# Reading a Nanobody Interface on Thioredoxin, Substitution by Substitution

The target is a bacterial thioredoxin, a small redox protein whose active site carries a Cys-Gly-Pro-Cys motif. The binder is a nanobody, a single antibody domain that usually meets its target through three loops, CDR1 to CDR3.

Target sequence: MSANVTDVTDATFDTQVLKSDVPVLVDFWAEWCGPCKALAPHVHAVADEHAGKLKVVKLDIQTNQRSAMGNRVSSIPTLIVFKGGREVARQTGAAGGLQAIRRLVSSHV

Starting nanobody sequence: EVQLVESGGGLVQTGDSLRLSCAASGSVTIIDVSAWFRQAPGKQRELVARVNKYGGTKYADFAKVRFTISRDTAKQTVYLQMSSLRPEDTAVYYCAVMQGRTFYWGQGTQVTVSS

Modelled complex:
């Protein structure tokens, strides 16, 4: 399996997301969320398309409440792009599939 | 805005039973998933059990035999029946629900099981 989408936790969020040298797309999800699972192949596709230029990670909101709350994520799926340690874009929901995620990241990579 | 209030926690002895309750109020329509999680000090929060709106359930391995999740839709309340409690069950127990795409947490109720 490709390692282009990796897990982050409350313990690793700062180093893997906020202190990253490249932009980071964070997929806030939960196992029992059907739309989150439906979105996952599209997130992987975007990660593969931008390998080396965009880091893509997943954060399970069920067990990483500090990061979810700190970024005001109460609805899932939520995708956030971080650049230079700051949020630069956000999408809530799964609408628009792959093309929506491509648009979300395009101006930041 | 859904508010969740847990109750029924407390200090009990090894082998005792407890029933936790979680009452939902506010803008409740149809809750898609109701769940109990627990978190012991220094540990990551973990699923205990969940039930969907059709009655399908999932339990963590440690809970499959000793705990039962159920709902009373008329009261907008989800329950966790805990039996044969052990010291390792000591944790804060949190209720959670998903309504639509939005996830709501309760503030938690402490369960302490003494040996």
């Amino acid at each position: 399996m490709s390692a282009n989408v990796t897990d982050v936790t409350d313990a690793t969020f700062d180093t893997q997301v906020l202190k990253s040298d490249v932009p980071v797309l964070v997929d806030f999800w939960a196992e029992w969320c059907g739309p989150c699972k439906a979105l996952a192949p599209h997130v992987h596709a975007v990660a593969d398309e931008h390998a080396g230029k965009l880091k893509v990670v997943k954060l399970d909101i069920q067990t990483n409440q500090r990061s979810a709350m700190g970024n005001r994520v109460s609805s899932i799926p939520t995708l956030i792009v971080f650049k230079g340690g700051r949020e630069v874009a956000r999408q809530t929901g799964a609408a628009g599939g792959l093309q929506a995620i491509r648009r979300l990241v395009s101006s930041h990579v | 805005e859904v508010q969740l209030v847990e109750s029924g926690g407390g200090l009990v002895q090894t082998g005792d039973s407890l029933r936790l309750s979680c009452a939902a109020s506010g803008s409740v329509t149809i809750i898609d998933v109701s769940a109990w999680f627990r978190q012991a000090p220094g540990k990551q929060r973990e699923l205990v059990a969940r039930v969907n709106k059709y009655g399908g359930t999932k339990y963590a391995d440690f809970a499959k035999v000793r705990f039962t999740i159920s709902r009373d839709t008329a009261k907008q309340t989800v329950y966790l029946q805990m039996s044969s409690l052990r010291p390792e069950d000591t944790a804060v127990y949190y209720c959670a629900v998903m309504q639509g795409r939005t996830f709501y947490w309760g503030q938690g109720t402490q369960v302490t099981v003494s040996s």

Residues are numbered sequentially along each chain as shown. Every structure and every binding result below is computed by a model; nothing here has been measured at the bench.

In the modelled starting complex, four binder residues gather on the target's Trp32: Val33 from CDR1, Arg50 from CDR2, and Met98 and Phe103 from CDR3. Phe103 also packs against the target's Ile61, and its backbone hydrogen-bonds with the backbone of Ser74. Binder Arg101 makes a similar backbone pairing with the target's Ile76 and packs on Gly93. Framework residues form a second patch: Phe37 and Trp105 lie on the target's Gln62, Trp105 and Arg45 meet Gln65, and the Gln44 side chain hydrogen-bonds to Asn64 and to the backbone of Thr63.

In each round, substitutions are made on the template, meaning the best design so far. A variant replaces the template only if it is predicted to bind better.

## 1. R50Y + K58L + F103Y

Q: Two CDR2 residues and one CDR3 residue change together. Arg50 packs on the target's Trp32, Lys58 lightly touches Glu31, and Phe103 covers Trp32 and Ile61. How does the variant compare with the starting design?

A: Computed binding goes down, and the starting design remains the template. The model offers no placement of the three new side chains that can be trusted. One plausible factor is the loss of two positive charges near the target's acidic Glu31, but the round cannot separate that from the added hydroxyl at position 103.

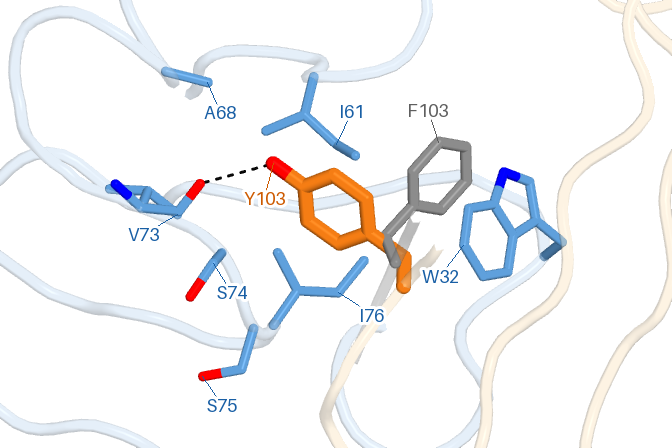
Close-up of F103Y, with target residues including Trp32, Ile61, Ser74 and Ile76; the old side chain is gray, the new one orange and the target blue. Only one of the repeated predictions is pictured each time, with dashes for its possible hydrogen bonds; the text goes by what most predictions agree on, which may be fewer bonds.

## 2. V33M + M98Y + F103L

Q: Now three residues that all pack on the target's Trp32 change at once: Val33 in CDR1, and Met98 and Phe103 in CDR3. What happens to the prediction?

A: Predicted affinity is higher, and this variant becomes the template. Met33 and Tyr98 still pack on Trp32. Leu103 keeps Trp32, Ile61 and the backbone pairing with Ser74, and adds Gln62, while framework Trp105 gives up Gln65. A likely reason is that the new trio covers the target's tryptophan with a better mix of flexible and aromatic side chains, though no single substitution can claim the gain.

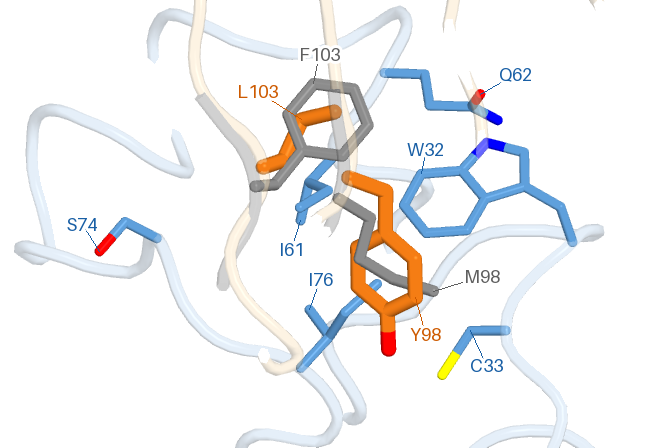
Close-up of F103L and M98Y, with target residues including Trp32, Ile61, Gln62 and Ser74.

## 3. Y98F + R101L + T102R

Q: Three CDR3 neighbors change on the new template. Tyr98 packs on the target's Trp32, Arg101 pairs through its backbone with Ile76, and Thr102 packs on Ser74. Does the loop tolerate all three?

A: The variant falls far behind in the prediction, so the template stands. The model does not settle on a dependable position for any of the three. Replacing a small threonine with a long, charged arginine may crowd the stretch beside Ser74, but Y98F also removes a hydroxyl, and the causes cannot be told apart.

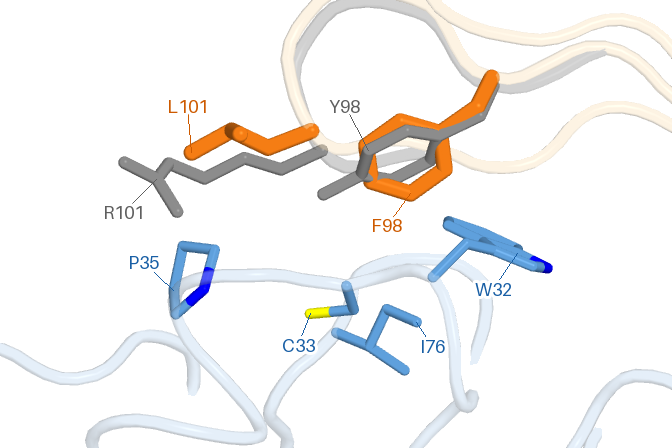
Close-up of R101L and Y98F laid onto the template's pose, with target residues Trp32, Cys33, Pro35 and Ile76.

## 4. R50L + Y98R + L103F

Q: Arg50 now only grazes the target's Glu31 and Trp32, Tyr98 packs on Trp32, and Leu103 packs on Trp32, Ile61 and Gln62. What does changing all three do?

A: Computed binding drops steeply, and the template is kept. No reliable contacts can be read for the new residues. The set takes a positive charge away from the neighborhood of Glu31 and puts one where an aromatic ring had faced Trp32, which probably hurts; the share owed to L103F is unknown.

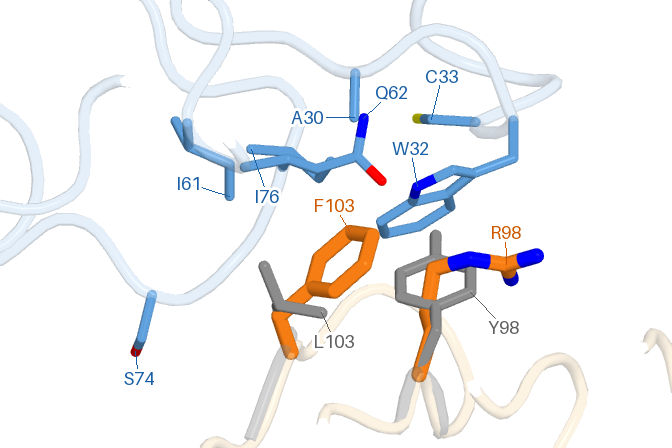
Close-up of L103F and Y98R laid onto the template's pose, with target residues including Trp32, Ile61, Gln62 and Ser74.

## 5. T102S

Q: A single substitution trims one methyl group from Thr102, the CDR3 residue that packs on the target's Ser74. Is that methyl worth anything?

A: It appears to be: the variant comes out behind in the prediction, and the template does not change. Because T102S is alone, the loss belongs to it. Ser102 has no confidently modelled contacts, so the reason is an inference, namely that serine offers less surface for packing.

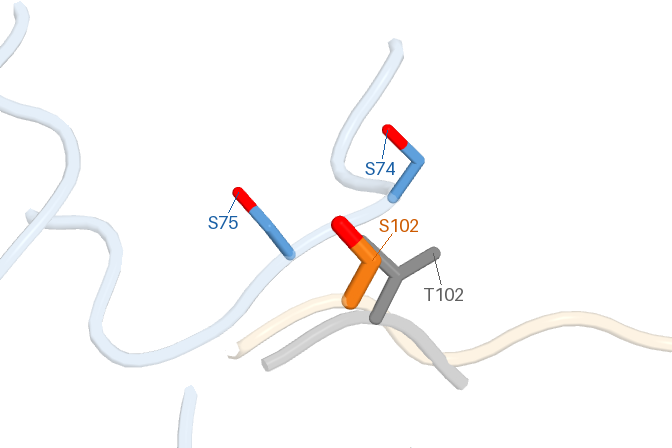
Close-up of T102S, with target residues Ser74 and Ser75.

## 6. Y98R + R101K + L103Y

Q: Here Tyr98 and Leu103, both packed on the target's Trp32, change along with Arg101, which pairs through its backbone with Ile76. Where does the prediction go?

A: Predicted affinity is much lower, and the template holds. The model gives no firm pose for the altered loop. R101K preserves the positive charge, so the more suspect changes are the arginine replacing an aromatic ring at 98 and the bulkier, more polar tyrosine at 103. That remains a suspicion, since all three arrive together.

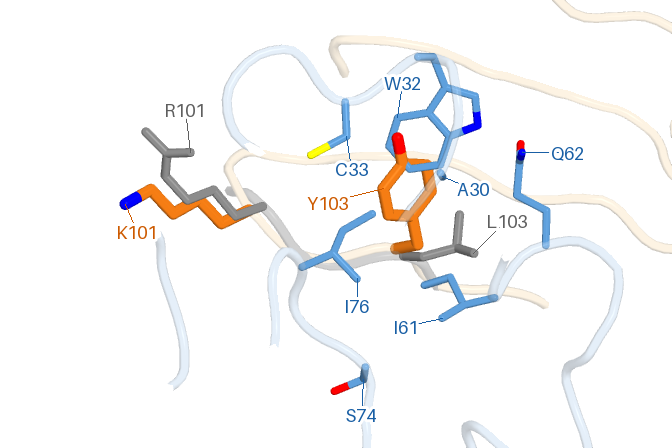
Close-up of L103Y and R101K laid onto the template's pose, with target residues including Trp32, Ile61, Gln62 and Ile76.

## 7. Y98K + R101H + T102S

Q: Tyr98 becomes a lysine, Arg101 a histidine and Thr102 a serine. The first packs on the target's Trp32, the second pairs with the backbone of Ile76 and the third packs on Ser74. What is the result?

A: The variant lands far behind in the prediction, and the template carries on. Its new contacts are too uncertain to describe. T102S alone has already cost some predicted binding, though less than this. Swapping Tyr98's ring for a flexible charged chain may add to the damage, but R101H could contribute too.

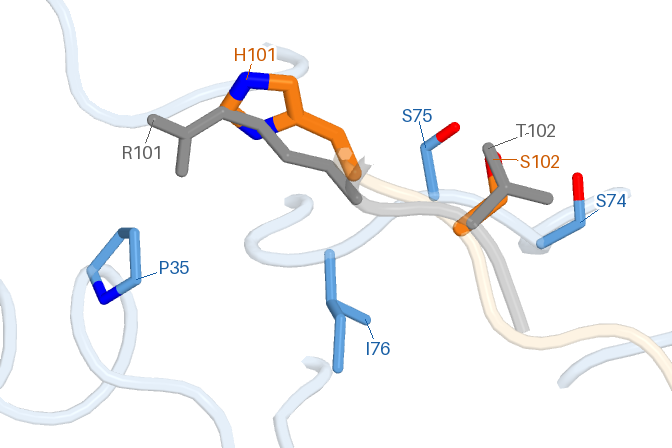
Close-up of R101H and T102S laid onto the template's pose, with target residues Pro35, Ser74, Ser75 and Ile76.

## 8. Y98G

Q: This round removes the whole side chain of Tyr98, the CDR3 residue packed on the target's Trp32, and changes nothing else. How much depends on it?

A: A great deal, according to the model: computed binding falls sharply, and the template is retained. The effect is isolated to position 98. Glycine has no side chain to cover Trp32, and it may also loosen the loop; the model finds no assured arrangement in its place.

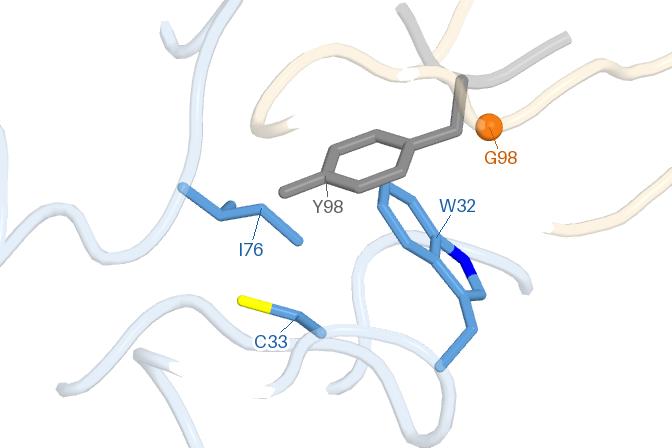
Close-up of Y98G, with target residues Trp32, Cys33 and Ile76.

## 9. R50K

Q: Arg50 in CDR2 makes only slight contact with the target's Glu31 and Trp32. Does lysine, which keeps the positive charge, serve as well?

A: No; predicted affinity is far lower, and Arg50 stays in the template. Lysine's contacts are not modelled with confidence. Charge alone evidently does not satisfy this position, and arginine's larger charged group may matter. Even so, the template's light contacts do not explain so large a drop.

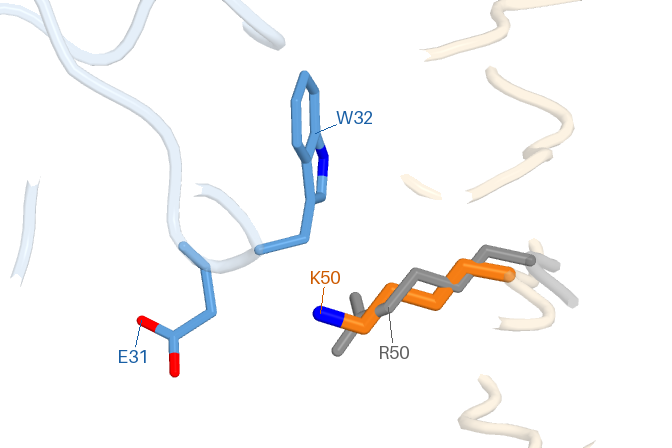
Close-up of R50K, with target residues Glu31 and Trp32.

## 10. Y98W + T102V + L103I

Q: These CDR3 substitutions look conservative: one aromatic for another at 98, a similar-sized side chain at 102, and an isomer of leucine at 103. The old residues pack on the target's Trp32, Ser74 and the Trp32–Ile61–Gln62 patch. Do the replacements fit?

A: Not in the prediction, where the variant trails by a wide margin and the template survives. There is no secure pose to inspect. Greasy character is kept at 98 and 103, so the exact size and shape of the side chains probably matter, as may the hydroxyl lost from Thr102.

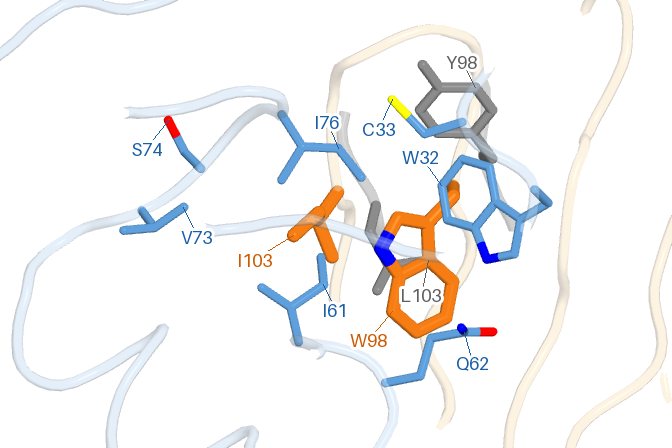
Close-up of L103I and Y98W, with target residues including Trp32, Ile61, Gln62 and Ser74.

## 11. Y98L + T102S + L103W

Q: The aromatic ring at 98 gives way to leucine, while the leucine at 103 gives way to a large aromatic. Thr102, packed on the target's Ser74, becomes serine. Can the loop redistribute its bulk this way?

A: Computed binding goes down by a large amount, and the template remains in place. The model cannot position the new side chains with conviction. Tryptophan is much larger than leucine and may not fit the space at 103; T102S, already unfavorable alone, probably does not help.

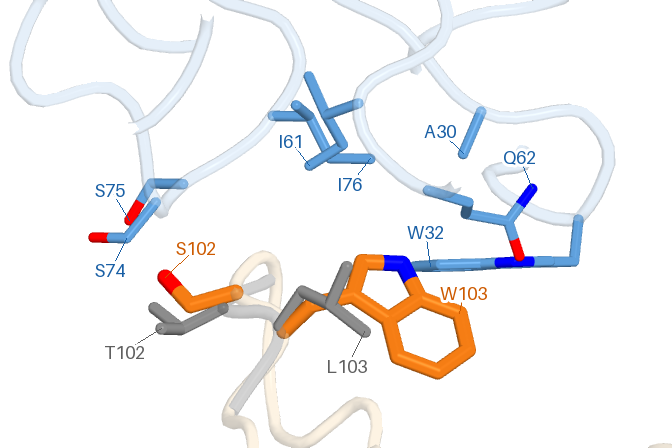
Close-up of L103W and T102S laid onto the template's pose, with target residues including Trp32, Ile61, Gln62 and Ser74.

## 12. K58T + R101S + L103G

Q: In the template, CDR2 Lys58 forms a salt bridge with the target's Glu31. It changes to threonine, while Arg101 becomes serine and Leu103, packed on Trp32, Ile61 and Gln62, becomes glycine. What follows?

A: The prediction worsens greatly, and the template is unchanged. No contact of the variant is modelled well enough to report. Threonine cannot carry the charge needed for the salt bridge, and glycine cannot supply leucine's packing. Both losses are plausible causes, and neither is isolated.

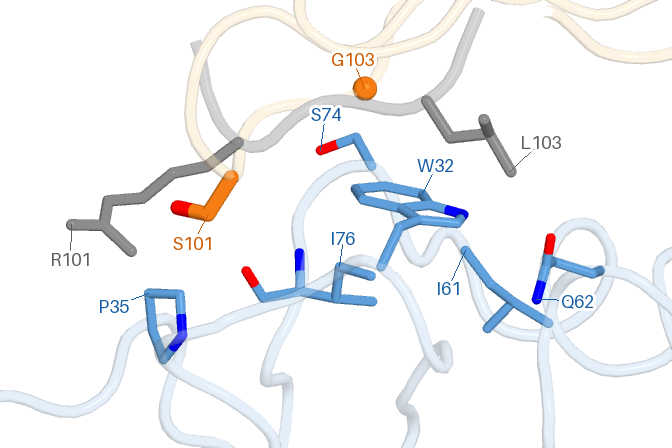
Close-up of R101S and L103G, with target residues including Trp32, Pro35, Ile61 and Ile76.

## 13. R101Y

Q: Arg101 contributes a backbone pairing with the target's Ile76. What changes when only its side chain is exchanged, for tyrosine?

A: The variant comes out ahead in the prediction and becomes the new template. The backbone pairing persists, and Tyr101 now packs on the target's Trp32, Cys33, Pro35 and Ile76. Nearby, Tyr98 gains a hydrogen bond to Gln62, while Leu103 no longer packs on Trp32. The gain likely reflects the broad aromatic surface that tyrosine brings to this largely nonpolar patch.

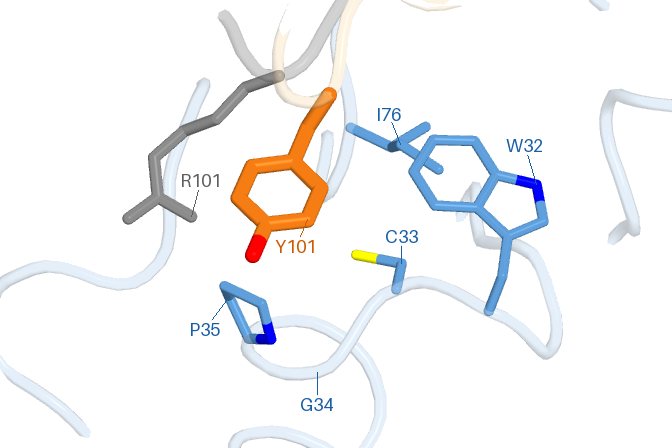
Close-up of R101Y, with target residues including Trp32, Cys33, Pro35 and Ile76.

## 14. Y98N + G100A + Y101W

Q: Tyr98 packs on the target's Trp32 and Gln62 and hydrogen-bonds to Gln62; Gly100 brushes Trp32; Tyr101 packs on Trp32, Cys33, Pro35 and Ile76. What happens when all three are replaced?

A: Predicted binding is far weaker, and the template keeps its place. The variant's contacts cannot be assigned with confidence. Asparagine lacks the ring that Tyr98 lays on Trp32, a likely contributor, but the extra methyl at 100 and the larger tryptophan at 101 may also disturb the loop.

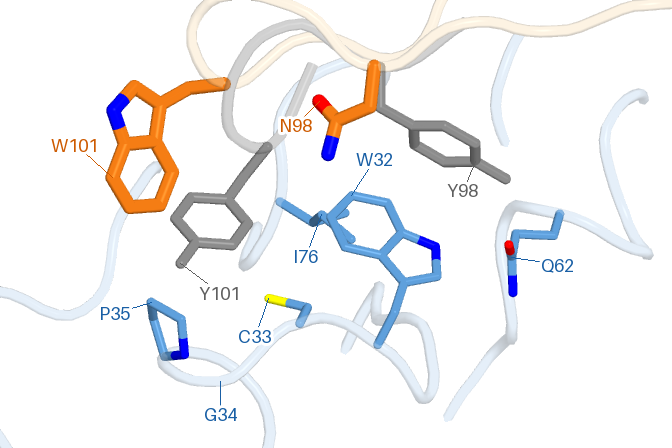
Close-up of Y101W and Y98N laid onto the template's pose, with target residues including Trp32, Pro35, Gln62 and Ile76.

## 15. T102S

Q: The threonine-to-serine substitution returns, now beside Tyr101. In this template Thr102 packs on the target's Ser74 and hydrogen-bonds to Ser75. Does the new setting change the answer?

A: It does not: computed binding again goes down, and Thr102 is kept. This time the model does place the serine, which makes only faint contact with the target's Trp32, Ser74 and Ser75 and no longer shows the hydrogen bond. The smaller side chain probably packs less well.

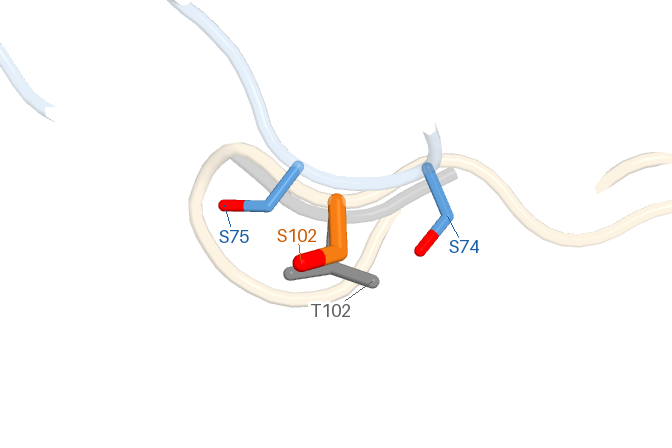
Close-up of T102S, with target residues Ser74 and Ser75.

## 16. I30V + Y54D + Y101E

Q: Ile30 in CDR1 and Tyr54 in CDR2 have no steady contact with the target, whereas Tyr101 packs on Trp32, Cys33, Pro35 and Ile76. What does the combination do?

A: Predicted affinity is much higher, and this variant becomes the template. Val30 and Asp54 still lack steady contacts. Glu101 keeps the backbone pairing with Ile76 but packs only on Pro35. The whole pose shifts: framework Phe37 moves from Gln62 to Gln65, Gln44 exchanges its bond to the Thr63 backbone for packing on Arg66, Arg45 packs on Met69, and Gln39 loses a hydrogen bond to Gln65. The new framework footing may drive the gain, but the contacts do not show which substitution causes it.

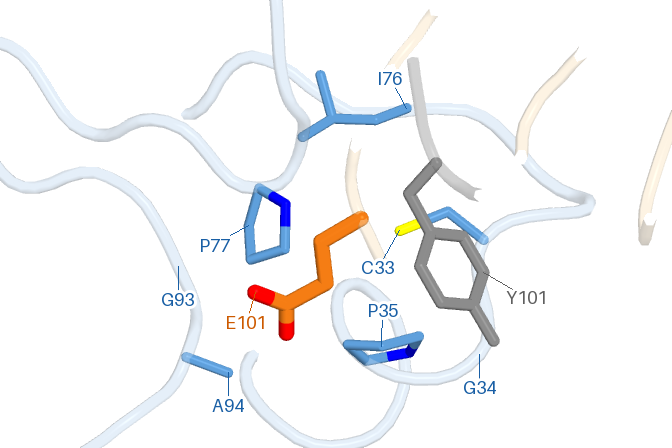
Close-up of Y101E, with target residues including Cys33, Pro35, Ile76 and Gly93.

## 17. E101V

Q: Glu101 packs on the target's Pro35 and pairs through its backbone with Ile76. Can an uncharged, branched valine stand in for it?

A: The prediction says no, by a large margin, and Glu101 remains in the template. Since nothing else changes, the loss is tied to this position. Valine is shorter and has no charge, and either difference could matter; the model gives no convincing pose to decide between them.

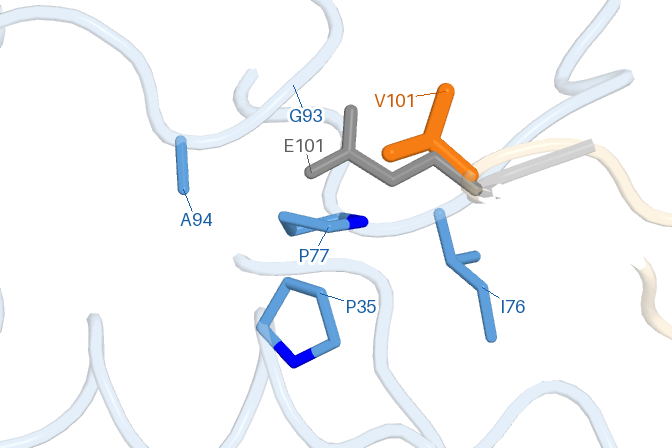
Close-up of E101V, with target residues including Pro35, Ile76, Pro77 and Gly93.

## 18. M33V + E101L + L103F

Q: Met33 and Leu103 both pack on the target's Trp32, and Glu101 packs on Pro35. Valine and phenylalanine, the starting residues at 33 and 103, come back, with leucine at 101. How does this compare with the template?

A: It ranks far behind in computed binding, and the template stays. Here the contacts are visible. Val33 still packs on Trp32, and the backbone pairings with Ile76 and Ser74 survive. Phe103, however, leaves Trp32 for Ile61, Ser74, Ser75 and Ile76, and Leu101 no longer packs on Pro35. The framework also slips back, with Phe37 on Gln62 and the contacts to Arg66 and Met69 gone. Losing that footing is a reasonable explanation, though its trigger is not isolated.

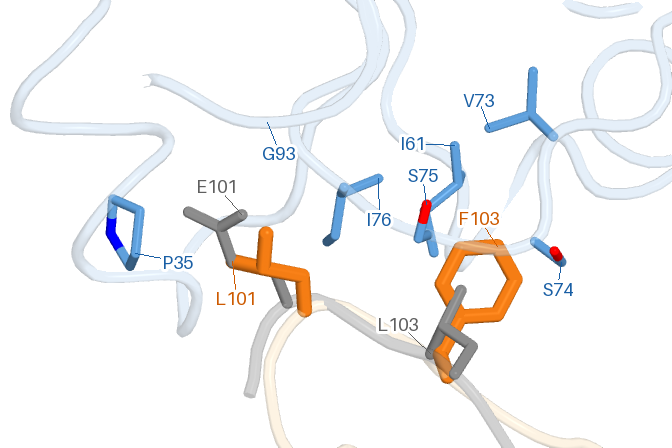
Close-up of L103F and E101L, with target residues including Pro35, Ile61, Ser74 and Ile76.

## 19. R50T + N52S + E101D

Q: Arg50 now forms a salt bridge with the target's Glu31, Asn52 lightly touches Glu31 and Trp32, and Glu101 packs on Pro35. What do these three shorter side chains do?

A: Predicted binding falls heavily, and the template is not replaced. The new residues have no well-supported placement. Threonine cannot form Arg50's salt bridge, which likely hurts. Aspartate keeps the negative charge at 101 but is shorter, so its part in the loss, like that of N52S, stays open.

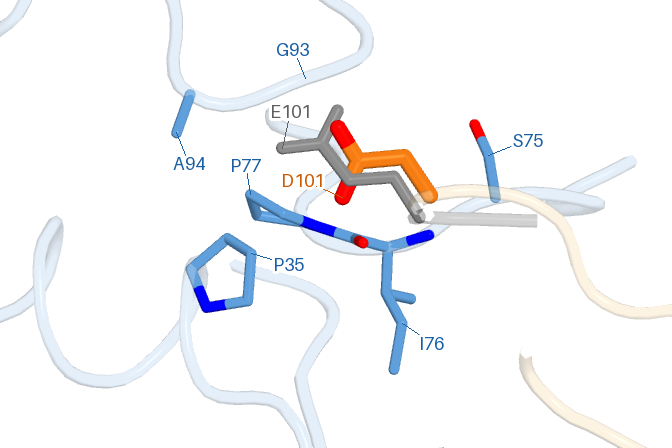
Close-up of E101D laid onto the template's pose, with target residues including Pro35, Ile76, Pro77 and Gly93.

## The best design and what this target wants

The overall best is the variant from round 16, which carries V33M, M98Y, F103L, R101E, I30V and Y54D relative to the start. It is predicted to bind far better than the starting design.

Final nanobody sequence: EVQLVESGGGLVQTGDSLRLSCAASGSVTVIDMSAWFRQAPGKQRELVARVNKDGGTKYADFAKVRFTISRDTAKQTVYLQMSSLRPEDTAVYYCAVYQGETLYWGQGTQVTVSS

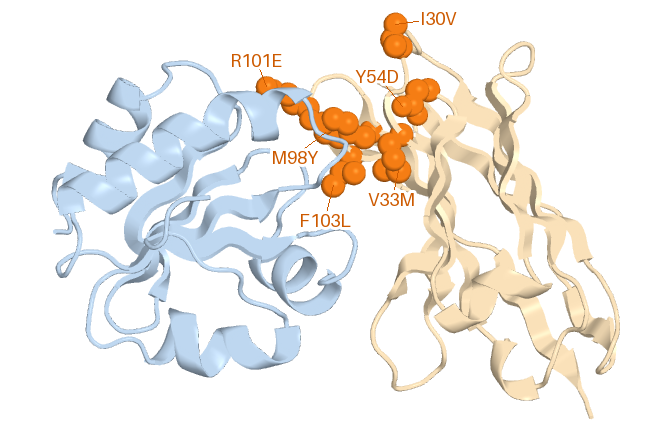
The whole final complex, with the target pale blue, the binder pale orange and the side chains that differ from the start shown as orange spheres.

The predictions favor a binder that closes around the target's Trp32. At position 98 they favor tyrosine, which in the final model packs on Trp32, Cys33 and Ile76 and hydrogen-bonds through its side chain to the backbone of Ile76. Glycine fails there alone; phenylalanine, tryptophan, leucine, asparagine, lysine and arginine fail only in company, so the evidence against each is weaker. Met33 and Leu103 also cover Trp32. Their value is seen only in combinations, but no tested replacement for Leu103 belongs to a better design.

Position 101 wants a side chain that suits its surroundings. Tyrosine improves on arginine in one template, and glutamate belongs to the stronger design that follows. Valine is clearly disfavored there, while leucine and aspartate lose only alongside other changes. The backbone pairing with Ile76 is not enough by itself, since it also persists in the poor leucine variant. At 102, threonine is better than serine in both direct tests.

Near the acidic Glu31, the predictions favor arginine at 50, where even lysine fails alone, and they give reason to keep Lys58, whose replacements lose only in groups. The framework matters too: Phe37, Arg45 and Trp105 meet Gln65, Gln44 meets Arg66, Arg45 reaches Met69, and Leu47 packs on Gln62. What to avoid, then, is stripping the ring from 98, trimming Thr102, giving up Arg50, or disturbing the pose that lets the framework share the work.